Side-chain recognition between a minibinder and a Corynebacterium HNH endonuclease family protein

Target sequence: MRVVPERVTVLGYDRARFGGWARVGACTAREAVLAEWFGDGAPAPECGGRGVIADPYTGDDLGPEGADVDHVYPLAAAWDFGAHAWDARRRREFANDVALNLVPVASAVNREKSDLTPAEWLPAPRGLRCGYSVRYLRVAVEWELPVSVADWEAMAEACGVRTRSG

Starting sequence of the minibinder: MKLEDLEKHKPEIEAIKKKYPGIKDVKVYLSFLYKIFEDGFEESIDKLISLVENHKKNSDPEEKEALEELLFLFEDIKKDSQ

Folding the sequences together gives this model.
Amino acid sequence: MRVVPERVTVLGYDRARFGGWARVGACTAREAVLAEWFGDGAPAPECGGRGVIADPYTGDDLGPEGADVDHVYPLAAAWDFGAHAWDARRRREFANDVALNLVPVASAVNREKSDLTPAEWLPAPRGLRCGYSVRYLRVAVEWELPVSVADWEAMAEACGVRTRSG
Amino acid sequence: MKLEDLEKHKPEIEAIKKKYPGIKDVKVYLSFLYKIFEDGFEESIDKLISLVENHKKNSDPEEKEALEELLFLFEDIKKDSQ
Repeated sequence: MRVVPERVTVLGYDRARFGGWARVGACTAREAVLAEWFGDGAPAPECGGRGVIADPYTGDDLGPEGADVDHVYPLAAAWDFGAHAWDARRRREFANDVALNLVPVASAVNREKSDLTPAEWLPAPRGLRCGYSVRYLRVAVEWELPVSVADWEAMAEACGVRTRSG
Repeated sequence: MKLEDLEKHKPEIEAIKKKYPGIKDVKVYLSFLYKIFEDGFEESIDKLISLVENHKKNSDPEEKEALEELLFLFEDIKKDSQ
């Protein structure tokens, strides 16, 4: 895992540089995420999902109609940490990482999180923080993206790993 | 036990990483291990062991195998730190 001193803003970020939702078979990546989370682990015959899950950021009930699909490791953060140097195809693949980087969440908490990283934002319920942190780190490892020192410390603390700041 | 003492286990650490290159959790949990020893909080290894045990309960068979090998390593390191 790479750890860097801080996040440094890189000029030229635009969400459009990561493209839109890609196709995953007959569905979009957004629909595939919904099918995965709301389908009890089995693919639905149609795109999307049914029922209710626990929102991974709030713990509240969430239906597929009320869900945004969030990038756990935000696009703007990825741009600043190195995705600015990727070709457009790799950026689009990152933005459509159904397996790791995409989760369904309520629109309100998605807007609150925005492009903030773990030192700036973690799920408000303390019991959800470690699961979020492990997923964030899995994305960082998968895509060879670093995290800042502050983000690393916050995620380690969220998982009960004692830190110098604690 | 200090970060230097963790070097005694480096061959086993590298062997697990090589055996399970597709299991991203291996690198994540090893990073937590190194942080514990780098920061001097070796007693936190019990919390790391508990975290891995909880994750294993809900993992697929290949992930479960990798996490079991991590647990064995972490228990050995804990034993050496006592």

The target was an HNH endonuclease family protein from Corynebacterium, possibly a single domain of it. The site combined helical residues, including V134, L137, R138, V141, E142, W152 and C159, with the C-terminal loop from G160 to S165. The binder faced it with its second and third helices and the loop between them. All structures and effects described here were predicted by modelling, and none was tested in the laboratory. Each variant carried one mutation in the binder and was compared with the baseline, the best design up to that point.

1. When the binder carried E43R, its predicted affinity for the target fell. E43, in the third helix, had only grazed target R162, and the arginine found no lasting partner. Exchanging a negative charge for a positive one beside an arginine-rich loop may have introduced repulsion. The starting design remained the baseline.

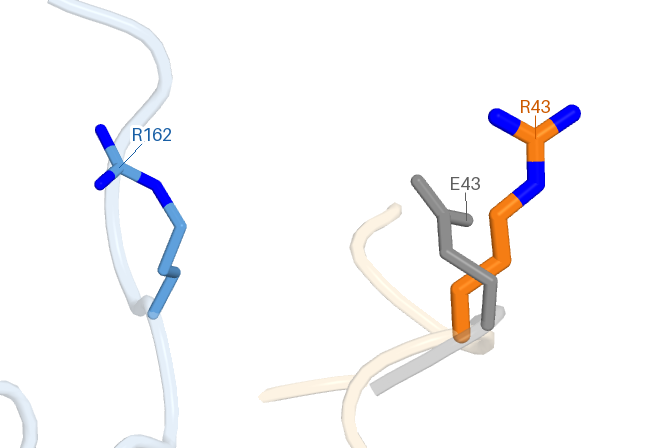
E43R near target R162, with the old side chain in gray, the new one in orange and the target's residues in blue. Dashes in these pictures mark polar contacts in a single prediction; the text follows the consensus of the predictions, so the two can differ.

2. After F41E, the computed affinity was about the same. F41, in the binder's connecting loop, had rested against target R162 and T163. The glutamate lay against R162 and R164, while binder S44 gained contact with target V161. An aromatic ring thus seemed dispensable here, perhaps because an acid also suited the neighbouring arginines, although no salt bridge appeared. The mutation was not kept.

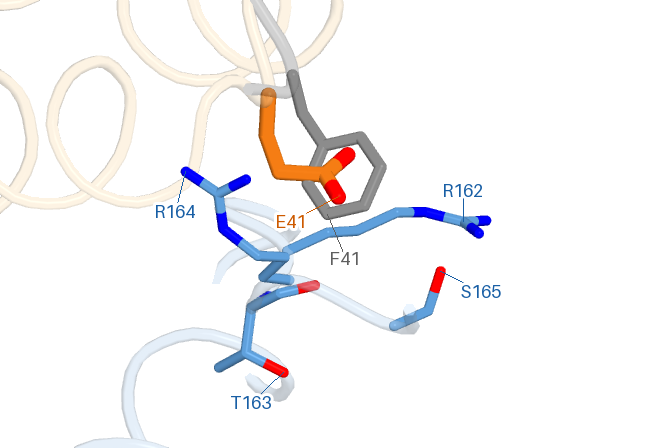
F41E beside target R162, T163, R164 and S165.

3. In a word, the prediction for F32W was worse. F32, in the second helix, sat in a hydrophobic pocket formed by target L137, W152, A156, C159 and V161. Tryptophan retained these neighbours except A156, but binder K35 and D39 lost their packing against target T163 and R164, respectively. The larger ring probably fitted less well and disturbed the adjoining contacts. The baseline was unchanged.

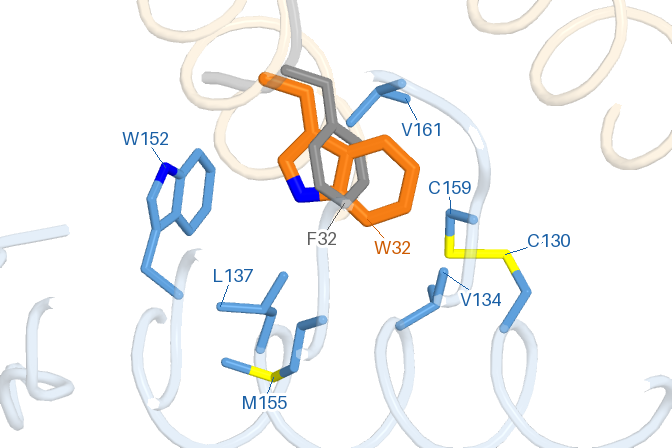
F32W among target V134, L137, W152, C159 and V161.

4. Predicted binding after D39Y was much weaker. D39, at the end of the second helix, had packed against target R164 and formed a salt bridge with it, despite lying near the like charge of target E153. With tyrosine, the binder could not be placed reliably. Loss of the ion pair and the added bulk were both plausible causes. The aspartate stayed.

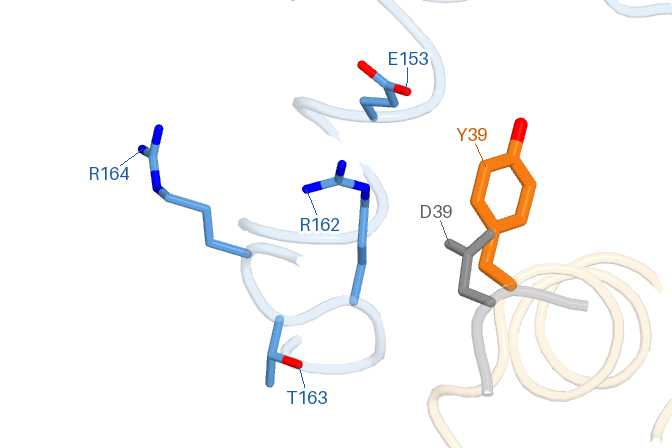
D39Y with target E153, R162, T163 and R164.

5. With F41W in the binder, the modelled affinity dropped. The side chain's contacts moved from target R162 and T163 to V161 and R162, and binder K35 and D39 again lost their packing on the target's loop. Since the smaller glutamate had been tolerated, the difficulty was more likely the bulk of the indole than the removal of phenylalanine. The variant was set aside.

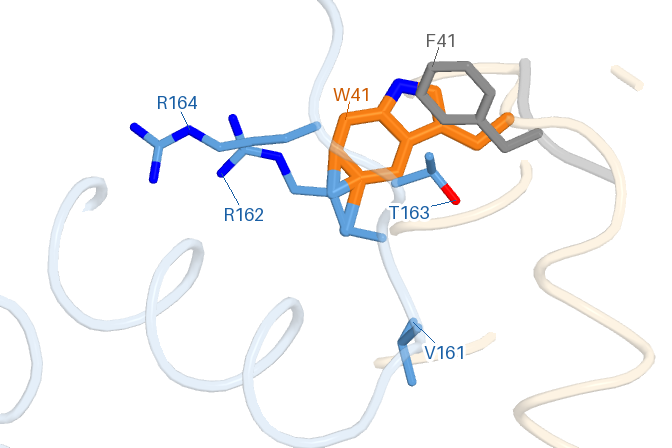
F41W alongside target V161, R162, T163 and R164.

6. After F32Y, the predicted affinity was far lower. The pocket contacts of phenylalanine, including those with target L137, W152 and V161, gave way to an uncertain binding geometry. Tyrosine differs only by a hydroxyl, which suggested that the pocket lacked either the room or a hydrogen-bonding partner for that group. F32 was retained.

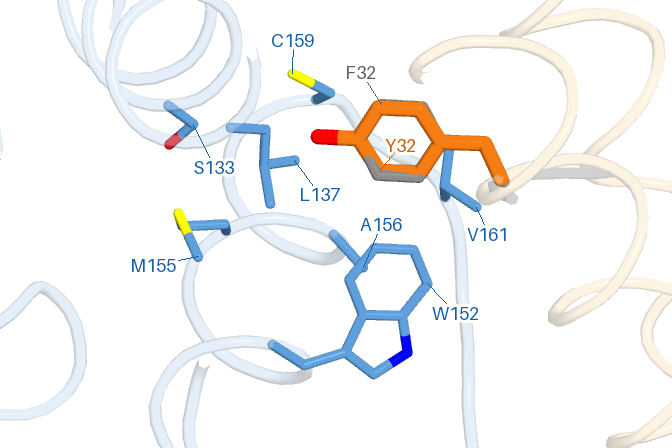
F32Y amid target L137, W152, A156, C159 and V161.

7. Summed up briefly, Y29N was computed to be much worse. Y29, in the second helix, had made only marginal contact with target V134, yet the asparagine variant had no dependable position on the target. The contacts did not explain so large an effect. Tyrosine may have supported the binder's own fold, and asparagine is a poor helix former. The baseline stood.

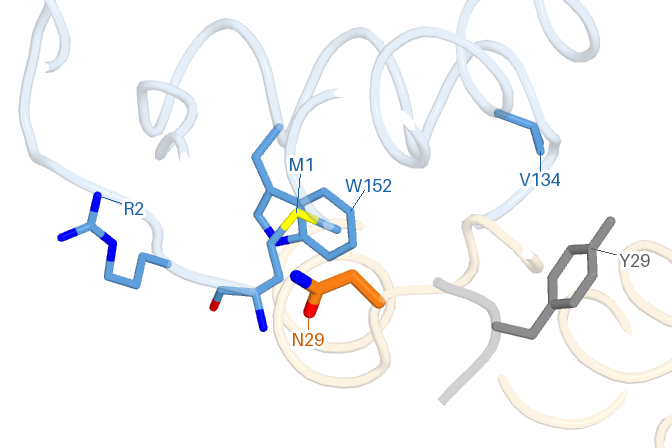
Y29N, superimposed on the baseline pose, near target M1, R2, V134 and W152.

8. Binding after K47L was predicted to be far weaker. K47, in the third helix, had lain against target G160, and no convincing complex emerged with leucine. A flexible, charged side chain may have suited this stretch of target backbone better than a branched hydrocarbon, though the contact alone hardly accounted for the loss. Lysine was kept.

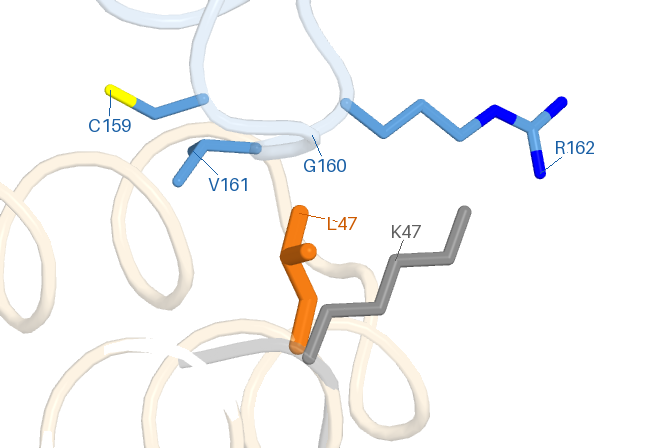
K47L, overlaid on the baseline pose, beside target C159, G160, V161 and R162.

9. When the binder carried S31V, its predicted affinity rose sharply. S31, in the second helix, had scarcely reached target M1 and W152, whereas valine packed against both. Binder S44 also gained contact with target V161, while binder K24, F32 and K35 lost packing against E142, A156 and T163, respectively. A compact nonpolar group probably filled a hydrophobic gap that serine had left open. This variant became the baseline.

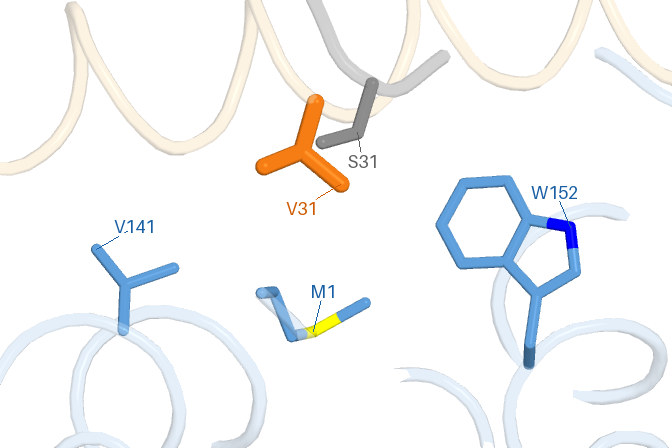
S31V with target M1, V141 and W152.

10. After S44K was added, the modelled affinity was much lower. S44, in the third helix, had packed against target V161 and hydrogen-bonded to its backbone. The lysine variant could not be positioned with confidence. A long cationic chain was unlikely to reproduce that short-range bond, particularly near target R162. The S31V design remained the baseline.

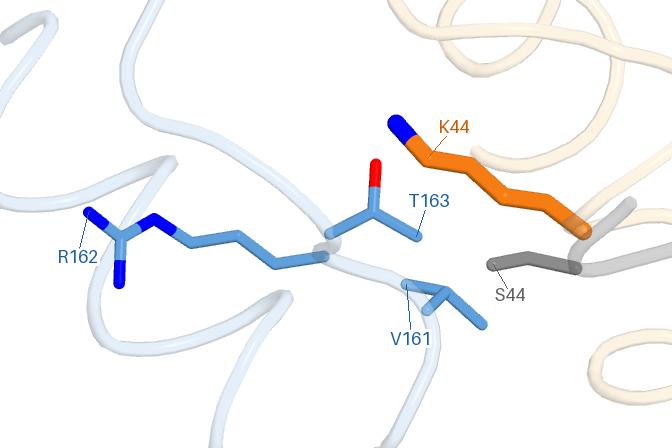
S44K next to target V161, R162 and T163.

11. In short, the prediction for V28P was far worse. Proline still touched target L137 and R138, as valine had, but the binder shifted on the target. The salt bridge from binder K24 to target E142 disappeared, as did the packing of binder S44 on V161. Proline lacks a backbone amide hydrogen and probably distorted the second helix. The mutation was discarded.

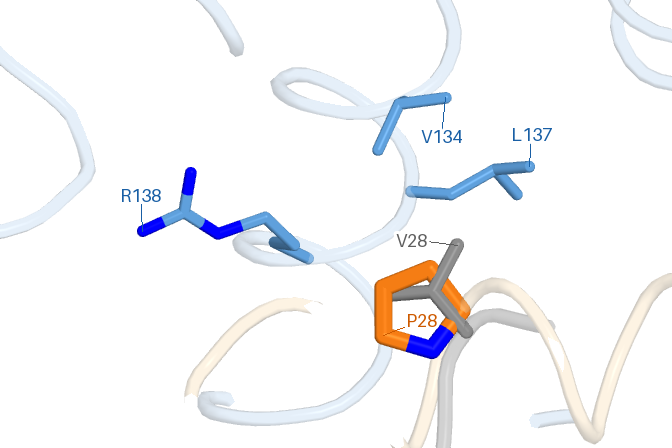
V28P facing target V134, L137 and R138.

12. Computed binding after V31M was much weaker. Methionine met the same target residues as valine, M1 and W152, but the binder settled in a different position. Together with the serine result, this suggested a narrow size requirement: serine offered too little nonpolar surface, while methionine was too long for the available space. V31 was carried forward.

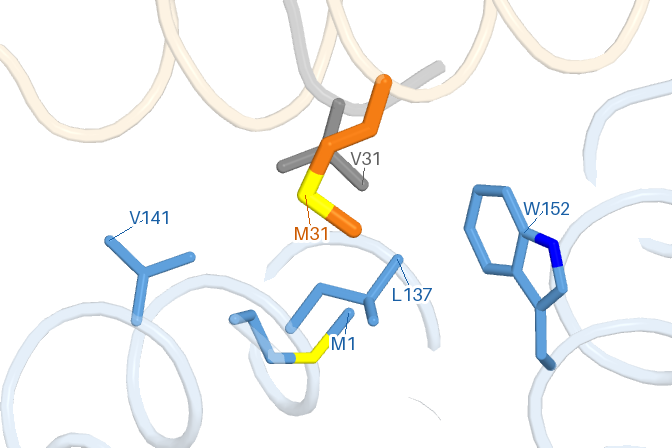
V31M near target M1, L137, V141 and W152.

13. With L51I in the binder, the predicted affinity held roughly steady. L51, in the third helix, had contacted target C130 and C159, and isoleucine reached only C159. Binder V28 and K47 gained contacts with target V134 and V161, respectively, while binder V31 lost W152. These small exchanges apparently balanced, as might be expected between hydrophobic isomers. The baseline kept leucine.

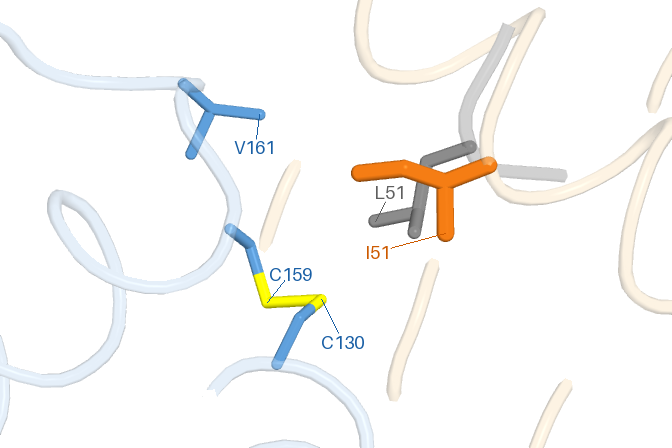
L51I beside target C130, C159 and V161.

14. After F32H, the expected affinity was far lower. Phenylalanine had been packed among target L137, W152, C159 and V161, but histidine yielded no trustworthy arrangement. Its smaller, polar ring was presumably costly to bury. With the tryptophan and tyrosine variants, this pointed to a pocket selective for both size and nonpolar character. The baseline did not change.

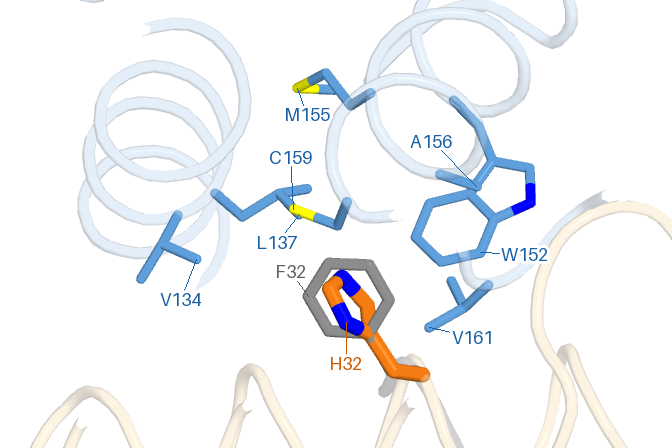
F32H, placed on the baseline pose, among target V134, L137, W152, C159 and V161.

15. In a word, the forecast for K24I was better. K24, early in the second helix, had formed a salt bridge with target E142. Isoleucine gave this up and packed against R138, V141 and E142. Binder V28 and F32 gained contacts with target V141 and V134, respectively, and binder G40 formed a backbone hydrogen bond to R164. Binder V31 lost W152, and L51 lost C159. Packing on V141 and the aliphatic parts of its charged neighbours seemingly outweighed the ion pair. The S31V/K24I design became the baseline.

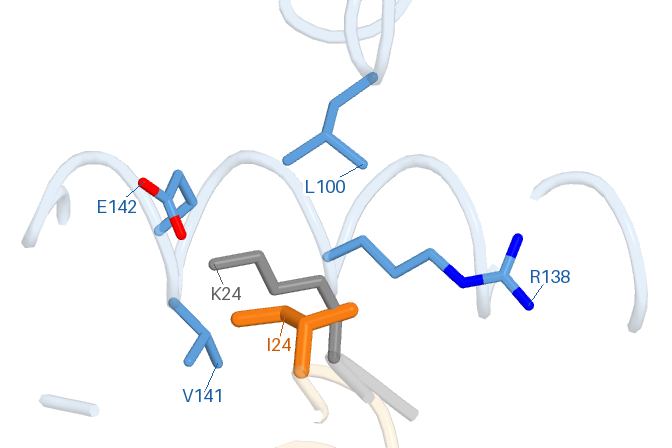
K24I against target R138, V141 and E142.

16. Binding after K27L was modelled as much weaker. K27, in the second helix, had leaned on target V141, and the leucine variant found no well-defined placement. The contacts did not explain this, since leucine would ordinarily suit a valine neighbour. Lysine may have combined packing through its stem with a solvated tip. The mutation was not adopted.

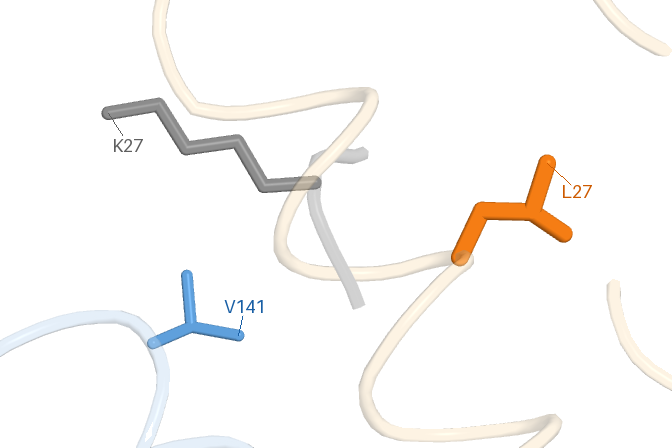
K27L, laid onto the baseline pose, near target V141.

The best design overall was S31V/K24I, which was predicted, with a confidently modelled interface, to bind far better than the starting binder.

Final sequence: MKLEDLEKHKPEIEAIKKKYPGIIDVKVYLVFLYKIFEDGFEESIDKLISLVENHKKNSDPEEKEALEELLFLFEDIKKDSQ

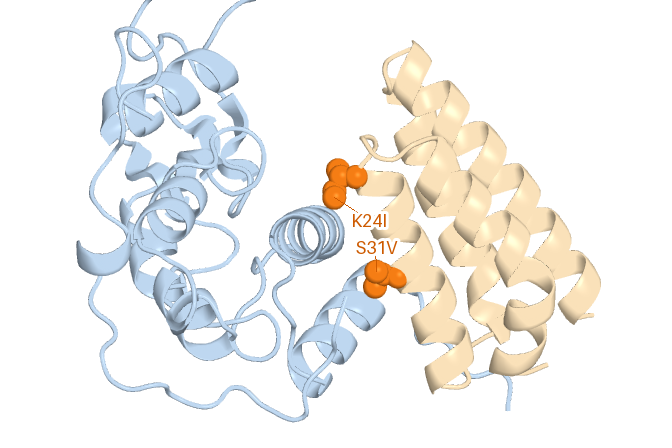
The whole final complex, with the target in pale blue, the binder in pale orange and the side chains changed from the start as orange spheres.

The predictions favored a binder whose second helix presented closely fitted nonpolar side chains. These were phenylalanine at 32 in the pocket around target L137, W152, C159 and V161, valine at 31 beside M1, valine at 28 against L137 and R138, and isoleucine at 24 over V141. Binder D25 flanked them with a salt bridge to target R138.

Along the target's C-terminal loop, the models favored small polar or acidic partners. In the final complex, binder S44 hydrogen-bonded to the backbone of V161 and T163, D39 paired with R162, and E43 hydrogen-bonded to S165. Position 41 accepted phenylalanine or glutamate, and position 51 leucine or isoleucine. The predictions argued against added bulk at 31, 32, 39 and 41, polar rings at 32, positive charges at 43 and 44, proline at 28 and asparagine in place of Y29. They also disfavored leucine at 27 and 47, so added hydrophobicity appeared useful only where its shape matched the target.